# A minibinder at the strand edge of a corrinoid adenosyltransferase

The starting design is an 87-residue minibinder that lays its first strand alongside a strand of its target, a corrinoid adenosyltransferase from unclassified Mycoplasmatota. All structures and binding effects here are computed, and none is an experimental finding.

Target sequence: MKIYTKKGDSGETDLLVRRVKKNDLHIEVNGQIDEVMATILVAKQHINDQKTLEILDQIHYTFYQMAYEIALDDINQCKVFEKDVDFLENEIDSMDEKLEKLTKFIQLDENPAQAWLNMCRVKSRALERVLVELDSHKKINPYTLKYVNRLSDFFFTLGRSH

Starting binder: SEMERVFKAHPEIGEEIDRQLNEVRQDDSDDDDYEILIYVNIGNYVLNVTIDPNGDGTVTQTITLSRKLTGKSETVTITLPKLKKSQ

Predicted complex (target, then binder):
């Protein structure tokens, strides 16, 4: 597999070129990243809480950094950081303080916002599976793996709040 | 379209994408078990391009422009024949 990278003449434009086999996991990872991002955008259409929308916008932005990092495919050029994981963990903890402790199975489908946030959770878990597979072939950023792992917990907890 | 405006403002990007497309279209090998993935980061935009030899003598190019602030995107797909070396 050849990797080809070329920067543009105008300064801050990055152009990355990669030749991959059609069964390459990078193709599937790119598709799964796009699916989570698209699902977040759908969920946002059913949410009116400004704080929640700002959190979802931050997550959506971090997914652009994740896609860029995957395209670079260089462990020395990571774009998802510990602070991004901390962001999710802090938001989960904040919401958990306000929620009753789980003592039973719950359903996350009582309204469109909750249903789509549950779909975000499902898609995050699917993305995690392909990232773990990619990592088994060539080590990727451990903060990206942690971020996506925490993300399914985040969407579960957010869905309970709606 | 917004895609047309971005390519007009950054002609070097379109030139490189065309160069990659033409390399795949001129490839006379039997190997079609690959894709070219192009990722372009331009300020508030991302371009994702795939160039895919289909194995039937055609090549499919898909270009998606995404706006980072809104997540809005537009996609163009075109399928072209491979280029013949002679004649």
């Amino acid at each position: 597999m050849k990797i080809y990278t070329k920067k543009g003449d105008s300064g801050e434009t990055d152009l990355l070129v990669r030749r991959v086999k059609k069964n390459d996991l990078h193709i599937e990872v790119n598709g799964q990243i796009d699916e989570v991002m698209a699902t977040i955008l759908v969920a946002k259409q059913h949410i009116n809480d400004q704080k929640t929308l700002e959190i979802l916008d931050q997550i959506h932005y971090t997914f652009y950094q994740m896609a860029y990092e995957i395209a670079l495919d260089d462990i020395n050029q990571c774009k998802v950081f510990e602070k991004d994981v901390d962001f999710l963990e802090n938001e989960i903890d904040s919401m958990d303080e306000k929620l009753e402790k789980l003592t039973k199975f719950i359903q996350l489908d009582e309204n469109p916002a909750q249903a789509w946030l549950n779909m975000c959770r499902v898609k995050s878990r699917a993305l995690e599976r392909v990232l773990v597979e990619l990592d088994s072939h060539k080590k990727i950023n451990p903060y990206t793996l942690k971020y996506v792992n925490r993300l399914s917990d985040f969407f579960f907890t957010l869905g309970r709040s709606h | 379209s917004e895609m047309e405006r971005v390519f007009k403002a950054h002609p070097e990007i379109g030139e490189e994408i065309d160069r990659q497309l033409n390399e795949v279209r001129q490839d006379d090998s039997d190997d079609d078990d690959y894709e070219i993935l192009i990722y372009v980061n331009i300020g508030n935009y991302v371009l994702n391009v795939t160039i895919d030899p289909n194995g039937d003598g055609t090549v499919t190019q898909t270009i998606t422009l995404s706006r980072k602030l809104t997540g809005k995107s537009e996609t163009v797909t075109i399928t072209l024949p491979k280029l013949k070396k002679s004649q």

Binder Glu35, Leu37, Tyr39 and Asn41 form backbone hydrogen bonds with target Val20, Arg18, Leu16 and Asp14, respectively. The binder's second helix rests against the same target strand, while other side chains reach the target helices bearing Ile27 and Tyr64. Each step mutates the parent sequence, meaning the best design so far, and is judged against it.

## The paired strand

How would Tyr39Phe change the interaction with the target? It is predicted to weaken it, so the starting design remains the parent sequence. Binder Tyr39 lies against target Leu16, Ala67, Tyr68 and Ala71. Phenylalanine, which lacks the hydroxyl, keeps the backbone bond and the helix contacts but loses the packing with Leu16. A looser fit in this setting may explain the decline.

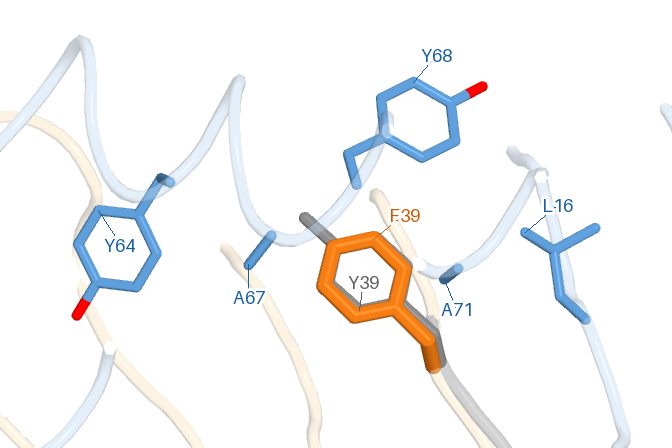
Binder Tyr39Phe near target Leu16, Tyr64, Ala67, Tyr68 and Ala71, with the old side chain gray, the new one orange and target residues blue. Here and below, any dashes link polar atoms that lie close in one sampled model; the text follows the consensus of the predictions, so the two can differ.

Would dropping the pair Tyr34Phe and Glu35Val from the panel mean missing a better binder? Yes, the pair is predicted to bind better, and it joins the parent sequence. Binder position 34 still touches target Arg19, and position 35 still meets target Lys22 and Ile27. Binder Glu16 gains contact with target Ile3, and binder Asn41 bonds to the backbone of target Glu12. Valine favors strands and plausibly suits the nonpolar Ile27, but neither mutation can be credited alone.

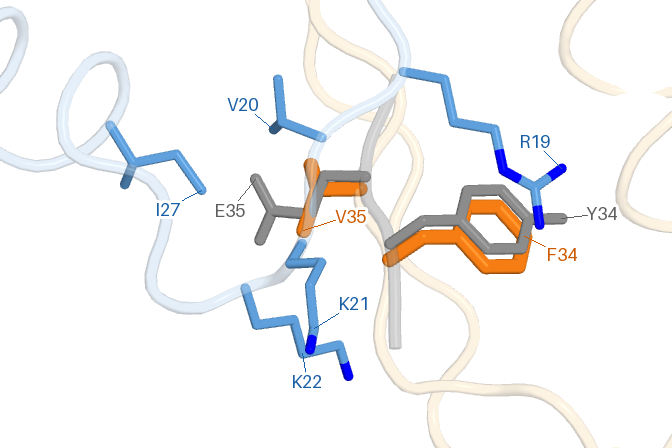
Binder Tyr34Phe and Glu35Val beside target Arg19, Val20, Lys21, Lys22 and Ile27.

## The loops and the second strand

What does Asp32Asn do to binding? Nothing notable is predicted, and the parent sequence stays. Both residues at this binder loop position hydrogen-bond to the backbone of target Lys22, which needs no charge. Binder Asp33 loses its own backbone bond to Lys22 and the binder helix shifts its contacts, with little apparent net effect.

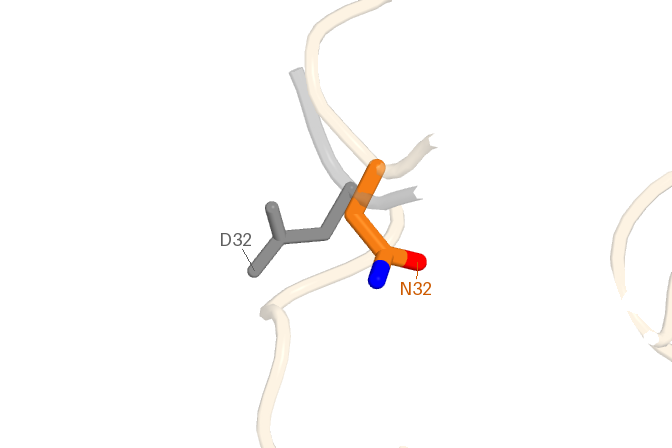
Binder Asp32Asn, with no target residue close enough to be drawn.

Is binding lower or higher after Asp52Asn? Neither; the prediction is essentially the same, and the mutation is not kept. The salt bridge from binder Asp52 to target Lys22 becomes a neutral hydrogen bond, while binder Asp33 and Asn41 lose bonds to the target backbone. A polar partner seems to serve this lysine about as well as a charged one.

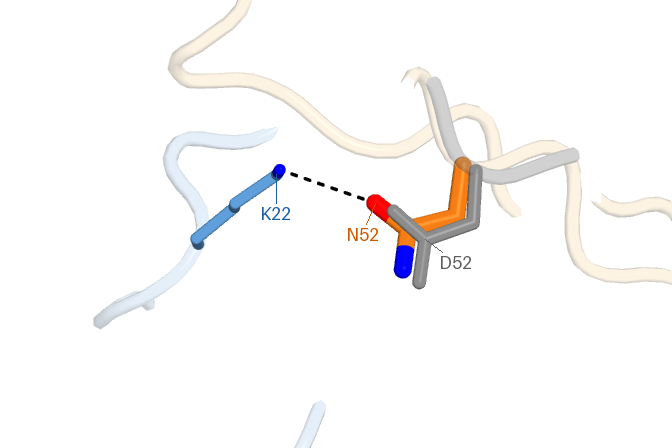
Binder Asp52Asn next to target Lys22.

How would Lys68Tyr change the interaction? It is expected to weaken it greatly, so the lysine stays. Binder Lys68 lies along target Tyr61 and Tyr64. Tyrosine keeps those contacts and adds a hydrogen bond to the backbone of target His60, but the binder helix loses packing with target Ile3, Tyr4 and Leu15. Perhaps the rigid ring fits only by shifting the binder, whereas a flexible lysine can adapt.

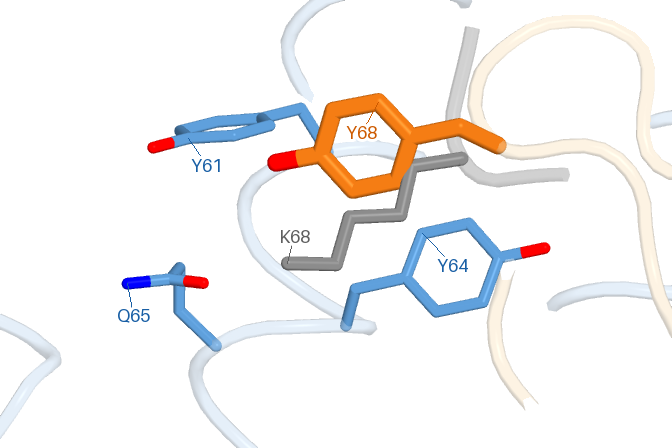
Binder Lys68Tyr among target Tyr61, Tyr64 and Gln65.

## Side chains along the first strand

Would leaving out Phe34Ile mean missing a better binder? Yes, modelled binding improves, and Ile34 is carried forward. Binder Phe34 touches target Arg19, while isoleucine reaches Lys21 as well. Its branched, strand-favoring side chain may fit better between the hydrocarbon stems of these basic residues. The gain comes even though binder Asp31 loses its salt bridge to Arg19 and binder Asp32 its bond to Lys22.

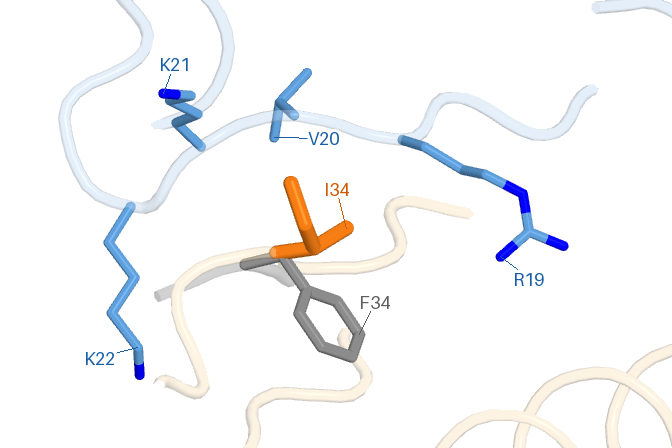
Binder Phe34Ile beside target Arg19, Val20, Lys21 and Lys22.

What do Val35Glu and Leu37Ile together do to binding? They weaken it sharply in the prediction, and both are discarded. The backbone pairing survives, but binder Glu35 gives up valine's packing with target Lys22 and Ile27. Binder Ile37 keeps target Val20 and Ile27 yet loses leucine's side-chain contacts with Arg18 and His26. Either loss could matter, and this step cannot separate them.

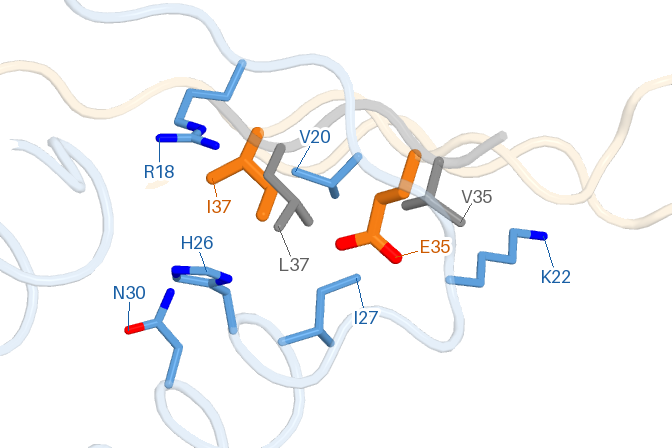
Binder Val35Glu and Leu37Ile near target Arg18, Val20, Lys22, His26, Ile27 and Asn30.

Is binding lower or higher after Leu37Glu with Val40Phe? It is predicted to be much lower, leaving the parent sequence unchanged. Binder Glu37 hydrogen-bonds to target Asn30 but abandons leucine's packing with Arg18, Val20, His26 and Ile27. Binder position 40 touches target Leu15 as either valine or phenylalanine. A charge in a largely nonpolar site is a likely cost, though the bulkier Phe40 may contribute.

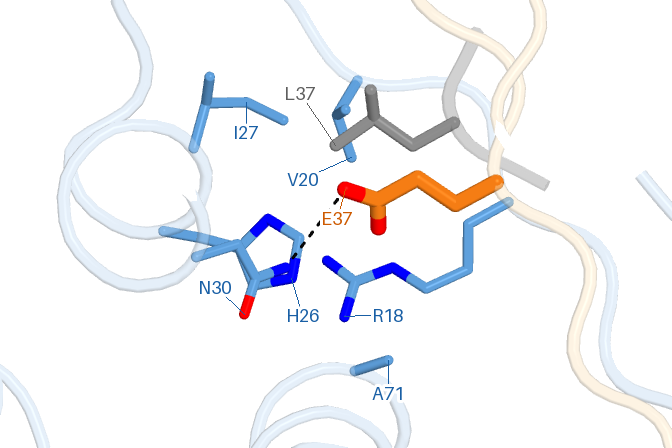
Binder Leu37Glu near target Arg18, Val20, His26, Ile27, Asn30 and Ala71.

How would Tyr39Phe change the interaction now that the binder carries Ile34 and Val35? It is predicted to strengthen it, and Phe39 enters the parent sequence. This time the ring keeps its packing with target Leu16 as well as Ala67, Tyr68 and Ala71, and binder Leu69 gains contact with target Tyr61. The reversal from the first step suggests that shedding the hydroxyl helps only when the neighboring residues let the ring stay fully seated.

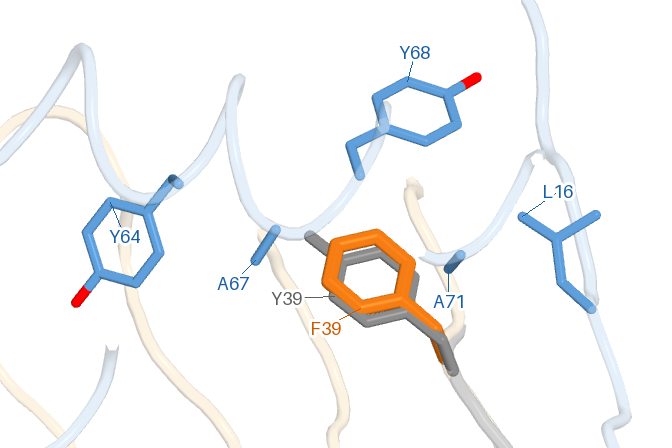
Binder Tyr39Phe near target Leu16, Tyr64, Ala67, Tyr68 and Ala71.

## The binder helix and the rim

Would dropping Gln20Glu mean missing a better binder? No, predicted binding declines, so glutamine stays. Binder Gln20 only grazes target Val17 and Arg19, whereas glutamate forms a salt bridge with Arg19. The contacts do not explain the decline, although the cost of stripping water from a charged group can outweigh the pairing it gains.

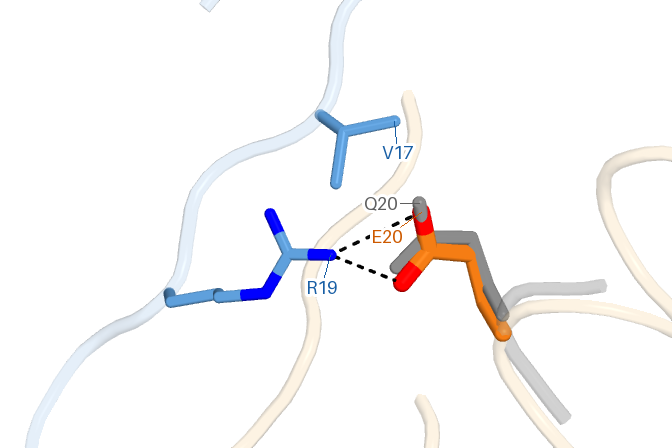
Binder Gln20Glu near target Val17 and Arg19.

What does Glu16Leu do to binding? It weakens computed binding severely and is not kept. Binder Glu16 rests against target Ile3 and Leu15, and leucine retains only Leu15. Binder Glu12, Ile13 and Leu37 also lose packing with target Tyr4, Leu15 and His26, respectively, and new contacts near target Lys22 and Tyr64 do not make up for it. Glutamate's longer reach may help seat the helix, even beside nonpolar partners.

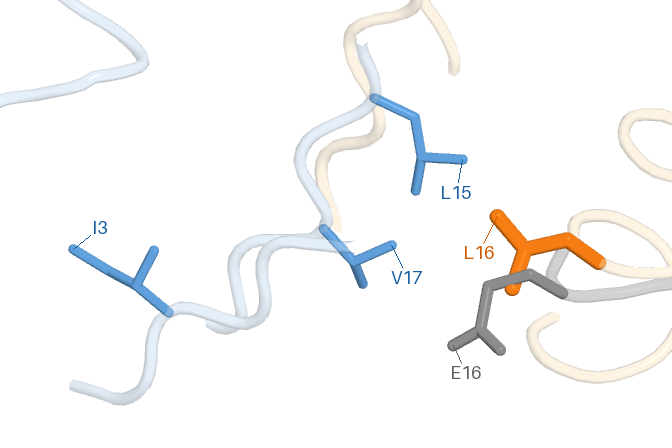
Binder Glu16Leu near target Ile3, Leu15 and Val17.

Is binding lower or higher after Asp33Glu? Neither, as modelled, so the parent sequence keeps aspartate. Binder Asp33 has a salt bridge to target Lys21 and a backbone bond to Lys22, while the longer glutamate only brushes this stretch. Binder Asp32 takes over the salt bridge, which suggests that this acidic loop can compensate by rearranging.

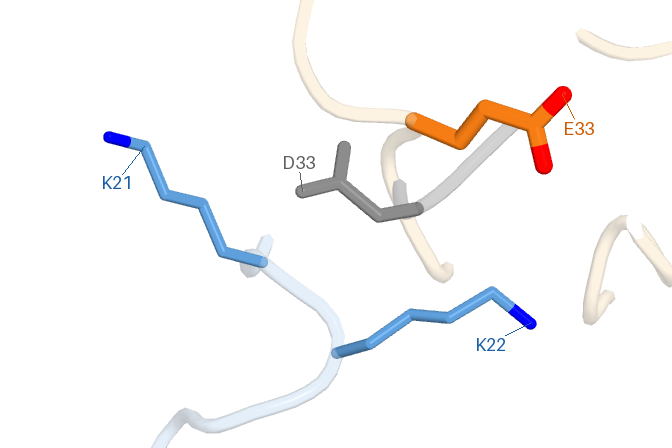
Binder Asp33Glu beside target Lys21 and Lys22.

How would Gly71His change the interaction? It likely wouldn't, according to the prediction, and the mutation is set aside. Binder Gly71 scarcely reaches target His60 and Tyr64. Histidine settles against target Asp57, His60 and Tyr61 and hydrogen-bonds to His60. There is evidently room here, but the added contacts may only offset the cost of ordering a side chain.

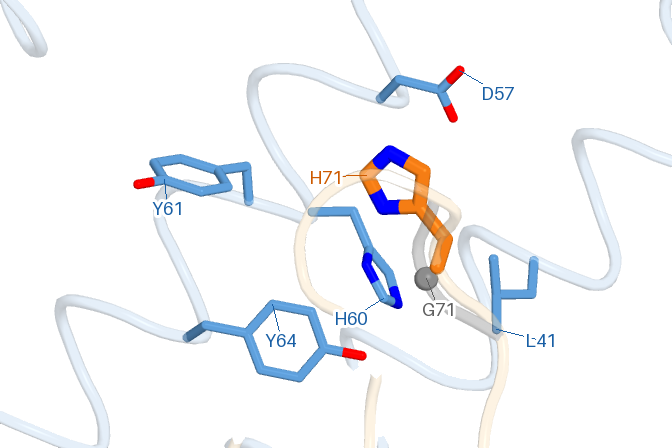
Binder Gly71His near target Leu41, Asp57, His60, Tyr61 and Tyr64.

## The patch around target Val20 and Ile27

Would leaving out Leu37Gln mean missing a better binder? No, predicted binding falls steeply, and leucine stays. Binder Gln37 keeps the backbone bond to target Arg18 but loses the packing with Val20, His26 and Ile27, and the binder helix rearranges its contacts too. Because this mutation comes alone, it shows that position 37 itself matters. Even an uncharged polar group seems a poor match for this patch.

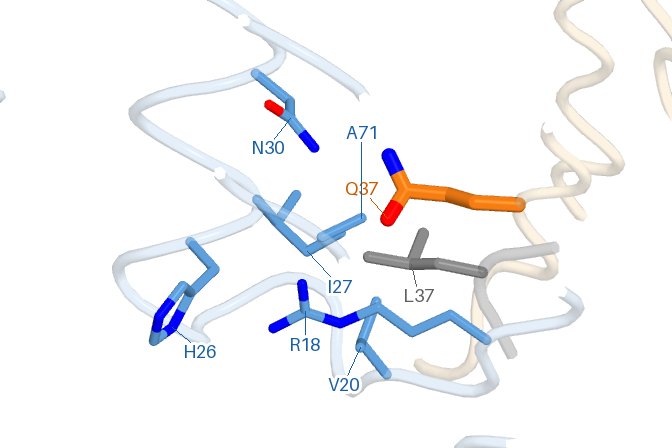
Binder Leu37Gln near target Arg18, Val20, His26, Ile27, Asn30 and Ala71.

What do Ile13Leu and Leu37Phe together do to binding? They are expected to weaken it greatly, so neither is kept. Binder Ile13 sits against target Leu15, which Leu13 hardly reaches. Binder Phe37 keeps target Val20 and Ile27 but loses His26, as does every replacement tried for Leu37. Both mutations are nonpolar, so shape is the likely issue, though their shares are unknown.

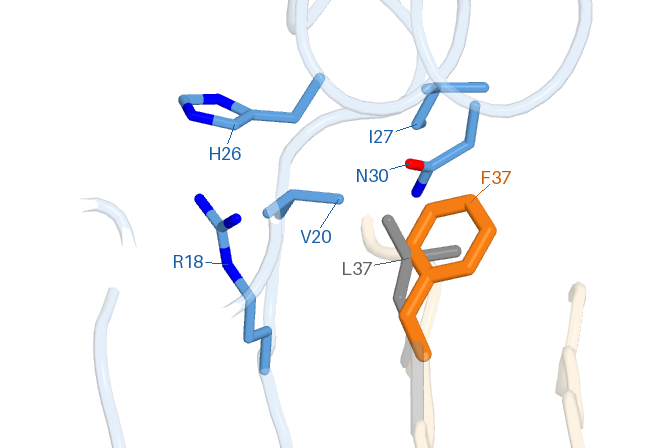
Binder Leu37Phe near target Arg18, Val20, His26, Ile27 and Asn30.

Is binding lower or higher after Val35His? It is far lower in the prediction, and valine is retained. Binder His35 keeps valine's backbone bond to target Val20 and its contacts with Lys22 and Ile27. Its neighbors fare worse: binder Ile34 loses target Lys21, and binder Leu37 loses target Val20. The larger, more polar ring may disturb the strand on either side.

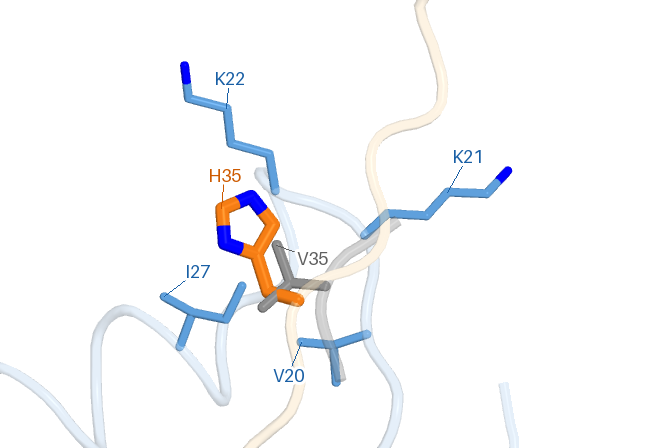
Binder Val35His beside target Val20, Lys21, Lys22 and Ile27.

## What this target wants

The best design overall comes from the ninth step and differs from the start by Tyr34Ile, Glu35Val and Tyr39Phe. It is predicted to bind far better than the start, with a confidently modelled interface.

Final binder: SEMERVFKAHPEIGEEIDRQLNEVRQDDSDDDDIVILIFVNIGNYVLNVTIDPNGDGTVTQTITLSRKLTGKSETVTITLPKLKKSQ

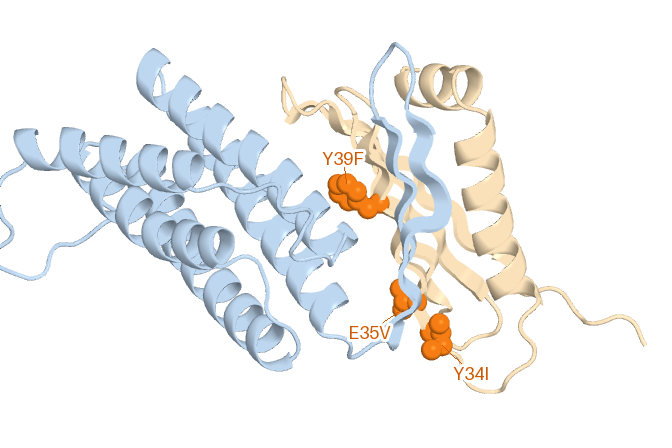
The whole final complex, with the target pale blue, the binder pale orange and the side chains that differ from the start as orange spheres.

The predictions favor a binder strand that pairs with the target from Asp14 to Val20 and carries closely fitting nonpolar side chains. On the binder, that means isoleucine at 34 against target Arg19 and Lys21, compact valine at 35 against target Lys22 and Ile27, and leucine at 37 against target Val20, His26 and Ile27. Position 39 favors phenylalanine between target Leu16 and the helix bearing Tyr68, but only in the background with Ile34 and Val35.

Around that strand, the predictions favor keeping binder Glu16 against target Ile3 and Leu15, neutral Gln20, and flexible Lys68 along target Tyr61 and Tyr64. Binder positions 32, 33, 52 and 71 tolerate the mutations tried without a predicted gain.

They argue against polar residues at binder position 37, histidine at 35, leucine at 16 and tyrosine at 68. An extra salt bridge or hydrogen bond is no assurance of better predicted binding, especially when the strand or helix loses packing in exchange.